Tuning a nanobody against an FlxA-like protein

The target is an FlxA-like protein from Oxalobacteraceae, possibly a single domain of it. Its binding site combines a loop region at the N-terminus with a helical surface of aliphatic and charged side chains.

Target sequence: MVSSVLSGSARRMELSVSAQDQISMILKSIKGLRKKVVLLQKQLMEETDPQARVLLSKQIQDLQNTIALLERQIAQIEEAERRRAQMRQQAQLDMAAEHKRREQ

Starting nanobody (VHH): EVQLQASGGGLVQAGGSLRLSCAASGSVSYVQYMAWYRQSPGKERELVAKSDSGSTSYADSVKGRFTISNDAAKNTVDLQMNSLKPEDTAVYYCNAEVFVRVGGSLFDLDVWGQGTQVTVSS

Modelled complex:
Amino acid sequence: MVSSVLSGSARRMELSVSAQDQISMILKSIKGLRKKVVLLQKQLMEETDPQARVLLSKQIQDLQNTIALLERQIAQIEEAERRRAQMRQQAQLDMAAEHKRREQ
Amino acid sequence: EVQLQASGGGLVQAGGSLRLSCAASGSVSYVQYMAWYRQSPGKERELVAKSDSGSTSYADSVKGRFTISNDAAKNTVDLQMNSLKPEDTAVYYCNAEVFVRVGGSLFDLDVWGQGTQVTVSS
């Protein structure tokens, strides 16, 4: 589960358990893909065969595109969680207002 | 810049307890894992406890005596150390893998706190 307990003094978004698990899995994938990009970049620096260099460059580009997709997925989860939090807050305000009216 | 602050060390008699705390400063988007390490003079740094996605693990020498936990009220990751022994004497370090957002991208960082001395007298 991705933890926000050490995210500094400013409060970050409250995440549901499901969202925390999803984001944690995606972050592990991004980390693994970035390690592979570094490895392939080192291989590319040493490679002299033109066709092999083209294949390595394509692999690196494909991995970087995948990382960008995964970052967009995290952003989508964060936005969905923000909307859910806003809906909960509005529902609580509506319930408080209804309760106050009944006590008149 | 992300920095970790470890605290709670000190001198305690054998059989006693201490609670270490680790807090982060700076802008962190996500924490992937947290760990506590310790190092005695002349020895290599060793893993003591790790918390990764709700799963915890411990070195055999501390199982049943130490507990890693989150303290949401303090925004810390703590190490409760009970039944302390002289061989637990060491400098204790907290470590975390965090993600920071730079622009639209998330980057992982391996961050370490400064050590806090724990001394257990017989």

All structures and binding outcomes here were computed, and none was measured in an assay. Residues are numbered sequentially along each chain, not by an antibody scheme. Each design was made from and compared with the parent, the best design up to that point, and its swaps were carried forward only if it became the new parent.

1. V28I enlarged a CDR1 valine that grazed the target's Leu6, Ser7 and Arg12. Predicted binding was essentially unchanged. Ile28 hydrogen-bonded to Ser7 through its backbone, which needs no particular side chain.

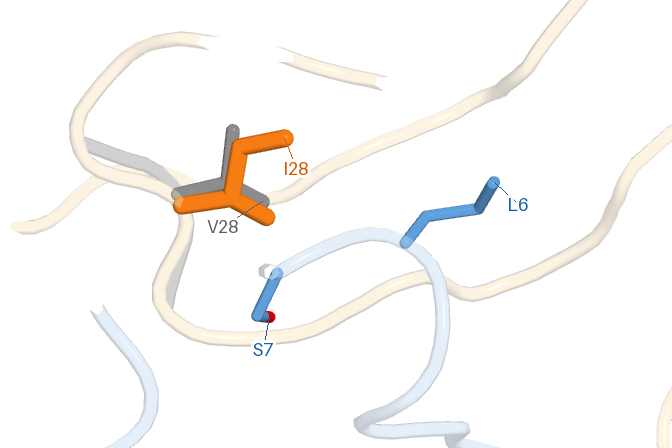
V28I near target Leu6 and Ser7, with the old side chain gray, the new one orange and target residues blue. Here and below, any dashes link polar atoms that lie close in one sampled model; the text counts only contacts that most of the models share.

2. F107I replaced a CDR3 ring that packed against the target's Arg34. This design was a better predicted binder and became the parent. Ile107 only brushed Arg34, so the ring was apparently dispensable, though the contacts did not explain the gain.

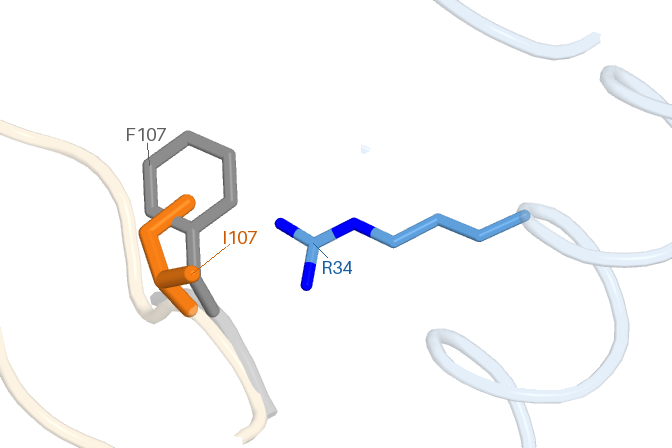
F107I beside target Arg34.

3. I107R put a positive charge where isoleucine had brushed the target's Arg34. Computed binding stayed about level. Arg107 made similarly slight contact, while the binder's Asp108 lost its salt bridge to Arg34, suggesting that this bridge was not essential.

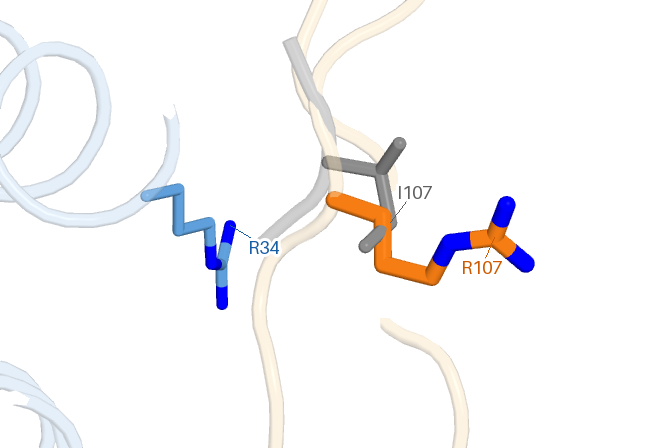
I107R beside target Arg34.

4. S29G/D108F changed a CDR1 serine that skimmed the target's Ser4 and the CDR3 aspartate paired with its Arg34. Predicted affinity was far lower. Gly29 lay lightly against target Val5 and Leu6, Phe108 hardly reached Arg34, and the framework's Ala24 and Asn70 lost their packing on the target loop. Added backbone flexibility or a greasy ring in basic surroundings could have been responsible.

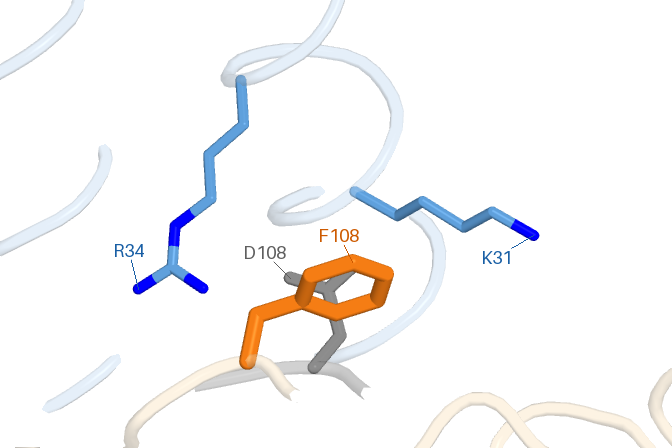
D108F with target Lys31 and Arg34.

5. S53F replaced a CDR2 serine that hydrogen-bonded to the target's Lys28. Predicted affinity hardly moved. Phe53 packed on target Ser3 and Val5, and the binder's Gln32 gained a hydrogen bond to target Ser24, perhaps offsetting the lost one.

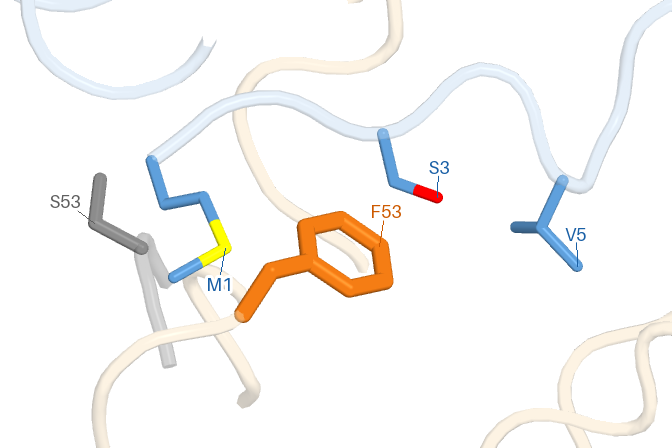
S53F near target Met1, Ser3 and Val5, with the old binder laid onto the new pose.

6. L106M/D108Q altered CDR3 twice. Leu106 had packed on the target's Ile74 and made backbone hydrogen bonds to its Arg34 and Glu71, while Asp108 had paired with Arg34. Computed binding went down sharply, and no reliable pose emerged. Losing the branched leucine, the negative charge or both may have unsettled the loop.

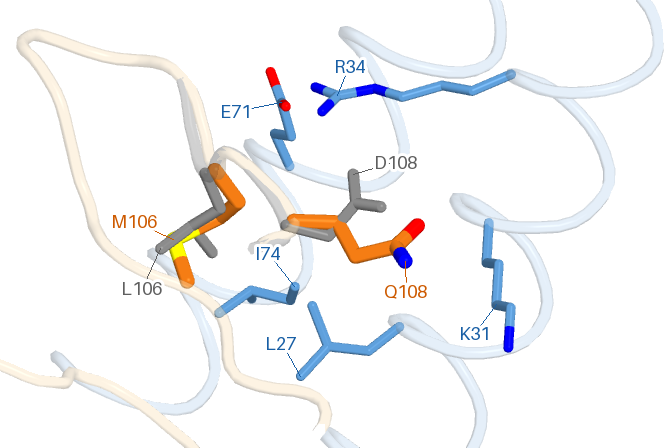
L106M/D108Q with target Leu27, Lys31, Arg34, Glu71 and Ile74.

7. V28I/S53T added a carbon each to Val28, whose backbone now bonded to the target's Ser7, and Ser53, which bonded to its Lys28. Predicted binding was much the same. The pose shifted: Thr53 packed on and hydrogen-bonded to target Ser24, while Ile28 had no stable partner and some framework packing disappeared. Gains and losses may have cancelled.

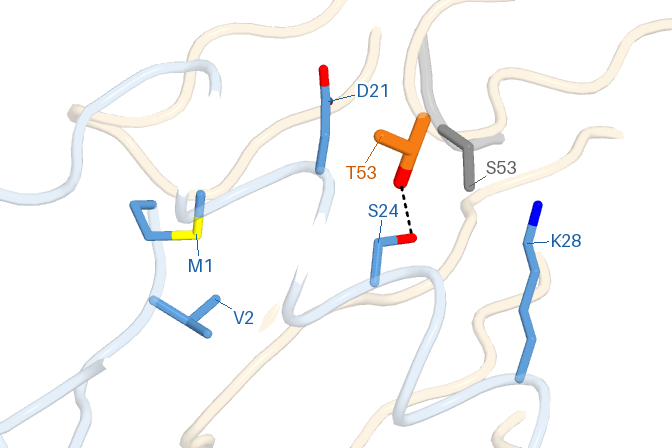
S53T with target Met1, Val2, Asp21, Ser24 and Lys28.

8. Y30M replaced the CDR1 tyrosine that rested on the target's Ile23 and Leu27 and hydrogen-bonded to its Glu78. The result was a much poorer predicted binder, with no trustworthy pose. Methionine is hydrophobic but has neither a rigid ring nor a hydroxyl, and this spot probably needed one or both.

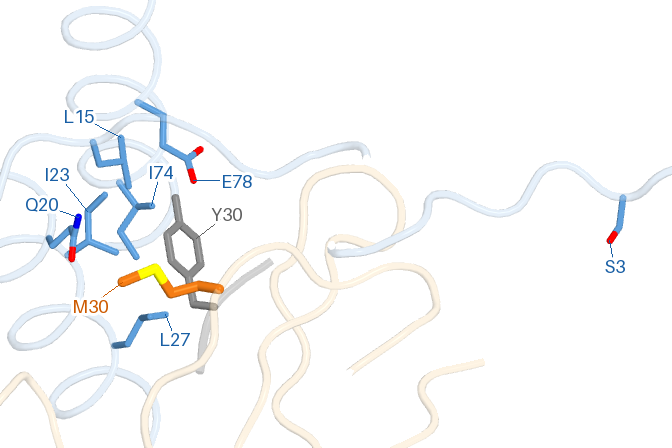
Y30M among target Ile23, Leu27, Ile74 and Glu78.

9. G26A/S29D changed CDR1 at Gly26, which grazed the target's Gly8 and Ser9, and Ser29, which grazed its Ser4. Computed binding held steady. Ala26 and Asp29 only skimmed target Leu6 and Arg12, respectively, so the new charge formed no salt bridge. New framework contacts with the target loop brought no evident benefit.

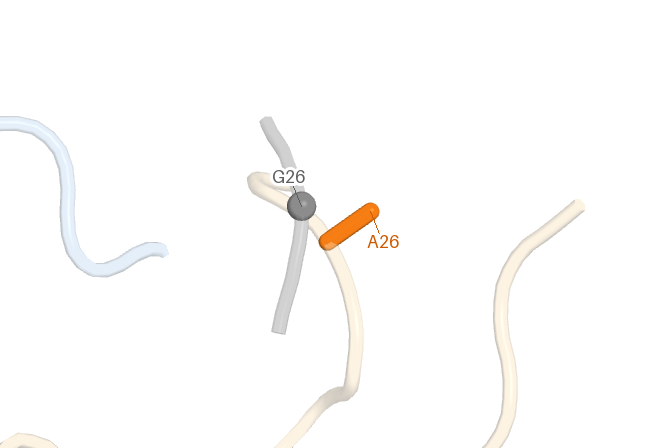
G26A, with no target residue close enough to draw.

10. Y30F removed the hydroxyl that bonded to the target's Glu78, keeping the ring that lay on its Ile23 and Leu27. Predicted affinity was lower. Phe30 still packed there, and on target Ile74 and Glu78, but could not donate the hydrogen bond. The hydroxyl therefore seemed to matter, although the binder's Ser53 also lost its bond to target Lys28.

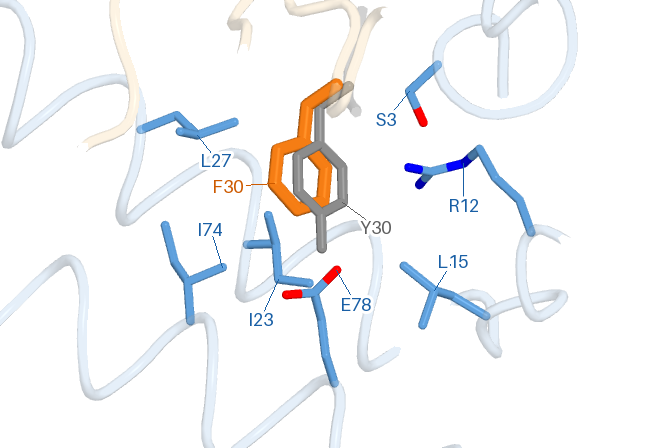
Y30F among target Ile23, Leu27, Ile74 and Glu78.

11. V28Q made a polar residue of the valine whose backbone bonded to the target's Ser7. Predicted binding showed no real change. Gln28 found no lasting partner, which, like the isoleucine results, suggested that this side chain contributed little.

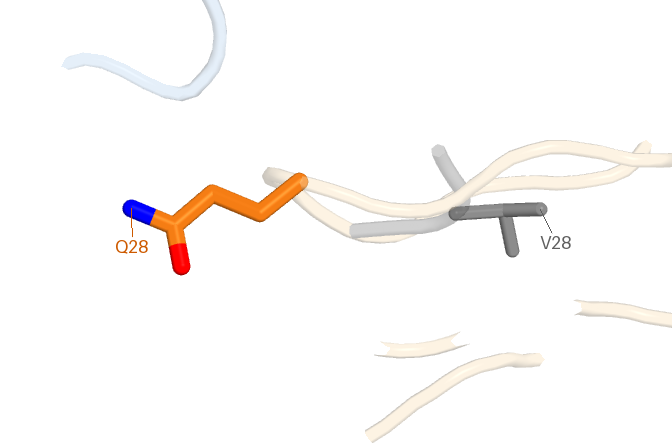
V28Q, with the old binder laid onto the new pose and no target residue close enough to draw.

12. S27Y put a large ring on a CDR1 position that had no consistent target contact. Computed binding remained comparable. Tyr27 merely grazed the target's Ser7, probably burying too little surface to help.

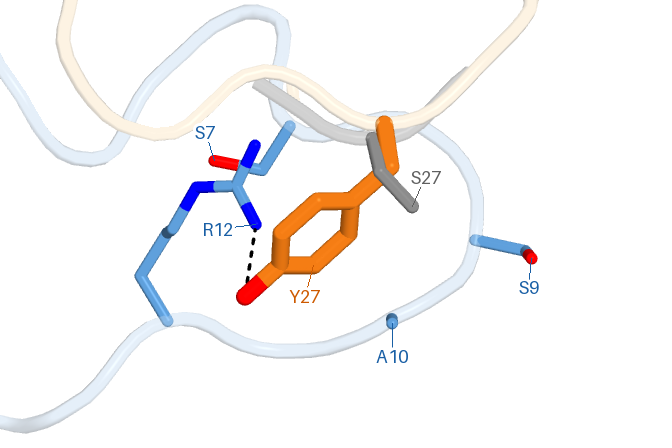
S27Y near target Ser7, Ser9, Ala10 and Arg12.

13. S29T/S53F changed the serine that skimmed the target's Ser4 and the one bonded to its Lys28. Predicted binding was improved, and this design became the parent. Thr29 brushed target Ser3 and Ser4, while Phe53 packed on Met1, Ser3 and Val5. The binder's Gln32 added contacts with target Ser24, and its Ser105 bonded to target Glu71. Since S53F alone had been neutral, Thr29 appeared to contribute, at least alongside Phe53, perhaps because its branched side chain steadied CDR1.

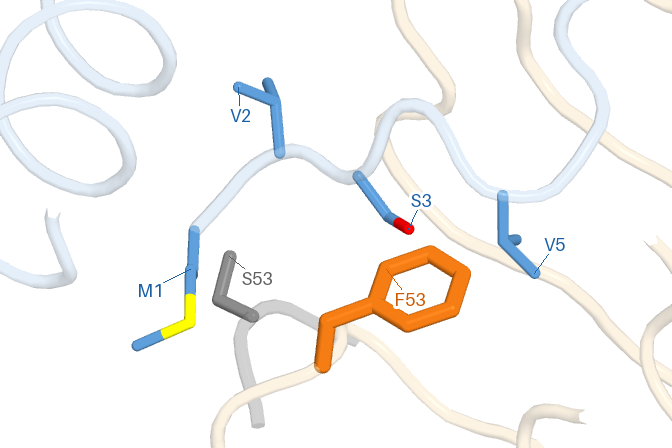
S53F with target Met1, Val2, Ser3 and Val5, the old binder laid onto the new pose.

14. T29S/I107V trimmed a carbon each from Thr29, which brushed the target's Ser3 and Ser4, and Ile107, which brushed its Arg34. Computed binding went down. Both new residues kept only slight contacts, and the binder's Gln32 stopped packing on target Ser24. This fitted a supporting role for Thr29, but the valine could have shared the blame.

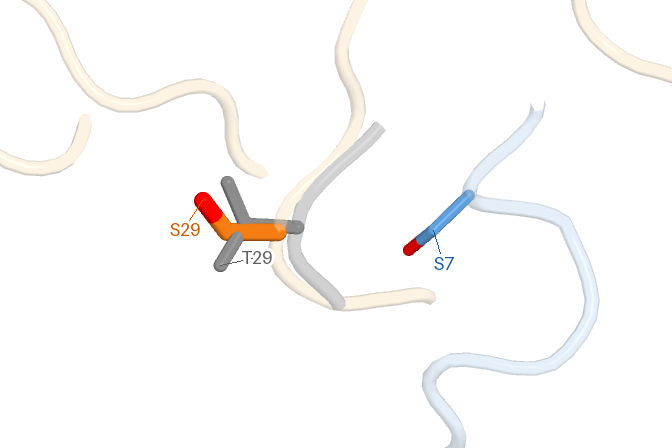
T29S near target Ser7.

15. Y30R/R101P replaced both binder partners of the target's Glu78: CDR3's Arg101, which formed a salt bridge, and Tyr30, which hydrogen-bonded to it and by now packed on target Val2, Leu15, Ile23 and Leu27. Predicted binding was greatly reduced, and the pose was uncertain. A charge among hydrophobic residues, a lost ion pair or a proline-distorted loop could each have done harm.

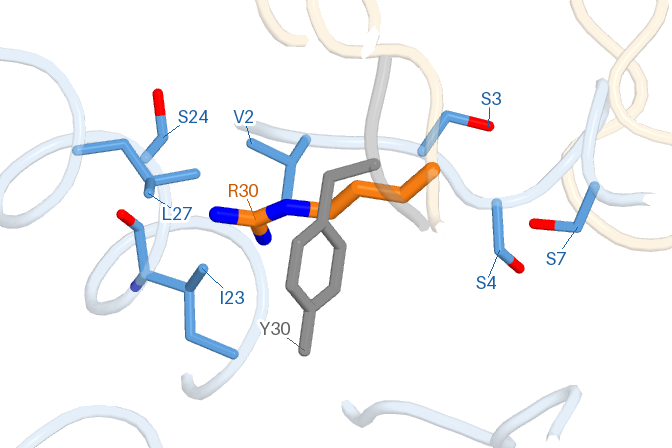
Y30R near target Val2, Ile23, Ser24 and Leu27, with the variant laid onto the earlier design's pose.

16. Q32M replaced a CDR1 glutamine that packed on the target's Ser24 and hydrogen-bonded to its side chain and backbone. Predicted affinity was about equal. Met32 packed on target Val2, Ser24, Leu27 and Lys28, so nonpolar contact seemingly made up for the hydrogen bonds.

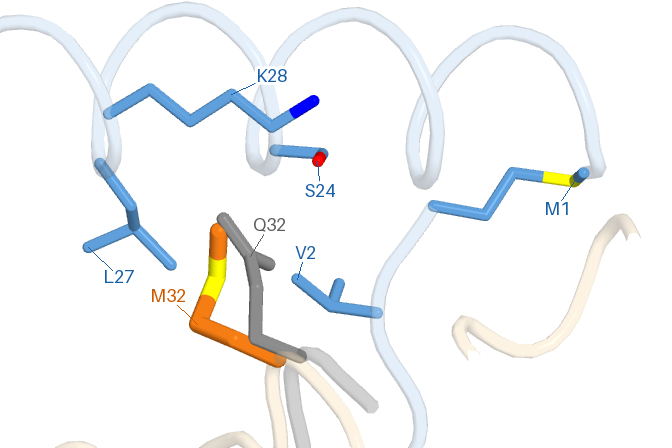
Q32M with target Val2, Ser24, Leu27 and Lys28.

17. F99W enlarged a CDR3 ring that sat on the target's Leu27. Computed binding went up, making this design the parent. Trp99 kept that contact and extended to target Ile30 and Lys31. The broader indole probably covered more of the helix's nonpolar surface, including the lysine's hydrocarbon stem.

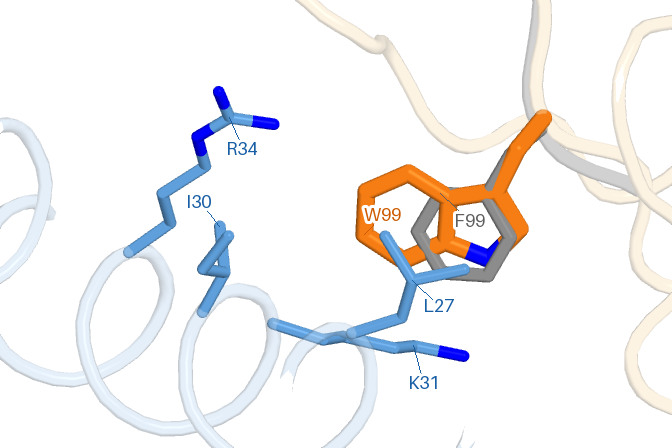
F99W with target Leu27, Ile30, Lys31 and Arg34.

18. Q32Y put an aromatic ring in place of the glutamine bonded to the target's Ser24. The design was a poorer predicted binder. Tyr32 packed on target Ser3, Ser24 and Leu27 and bonded to the Gln20 backbone. However, the binder's Val31 lost its backbone bond to target Ser3, and its Tyr30 lost contact with target Val2. The rigid ring may have displaced the target's N-terminus where flexible methionine had fitted.

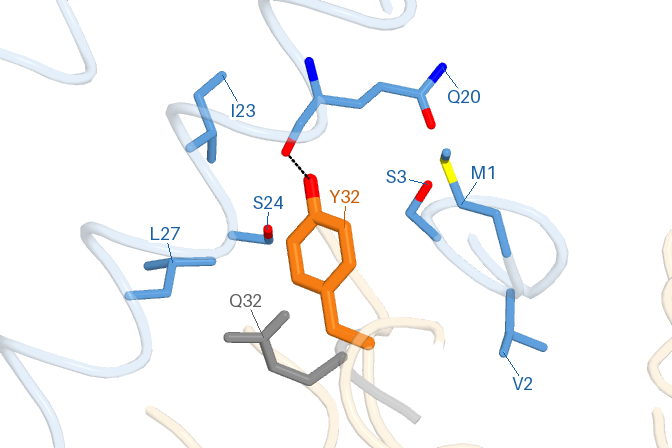
Q32Y among target Val2, Ser3, Gln20, Ser24 and Leu27.

The best design overall was design 17, carrying S29T/S53F/F99W/F107I. Its predicted affinity was far higher than that of the starting nanobody, and its interface was modelled with confidence.

Final sequence: EVQLQASGGGLVQAGGSLRLSCAASGSVTYVQYMAWYRQSPGKERELVAKSDFGSTSYADSVKGRFTISNDAAKNTVDLQMNSLKPEDTAVYYCNAEVWVRVGGSLIDLDVWGQGTQVTVSS

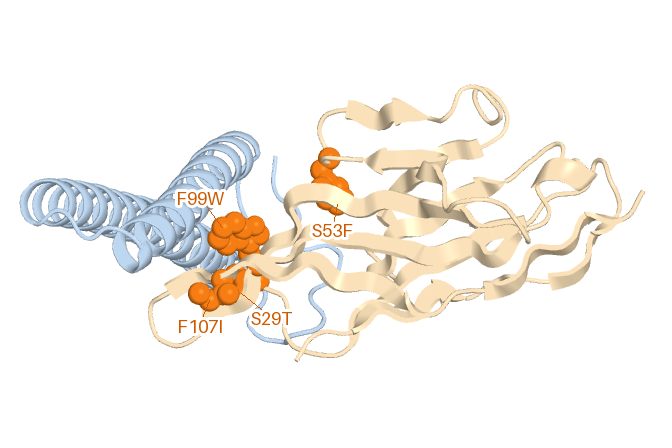
The final complex, with the target pale blue, the binder pale orange and side chains that differ from the start as orange spheres.

On the target's helices, the predictions favored aromatic cover with polar partners alongside. Binder position 30 did best as tyrosine, its ring on target Ile23 and Leu27 and its hydroxyl on Glu78, and position 99 as tryptophan, spanning Leu27, Ile30 and Lys31. Leu106 packed on target Leu27 and Ile74, while Glu97 and Arg101 paired with target Lys31 and Glu78, although none of these was tested alone. Isoleucine was preferred to phenylalanine at 107.

At the target's N-terminal loop, the predictions favored Thr29 together with Phe53, supported by Val31's backbone bond and framework packing on target Val5 and Leu6. Position 32 suited a flexible glutamine or methionine, and positions 26 to 28 were indifferent to the swaps tried. The predictions argued against replacing Tyr30 or putting tyrosine at 32, and more tentatively against losing Asp108, which was changed only in double swaps and finally packed on target Lys31.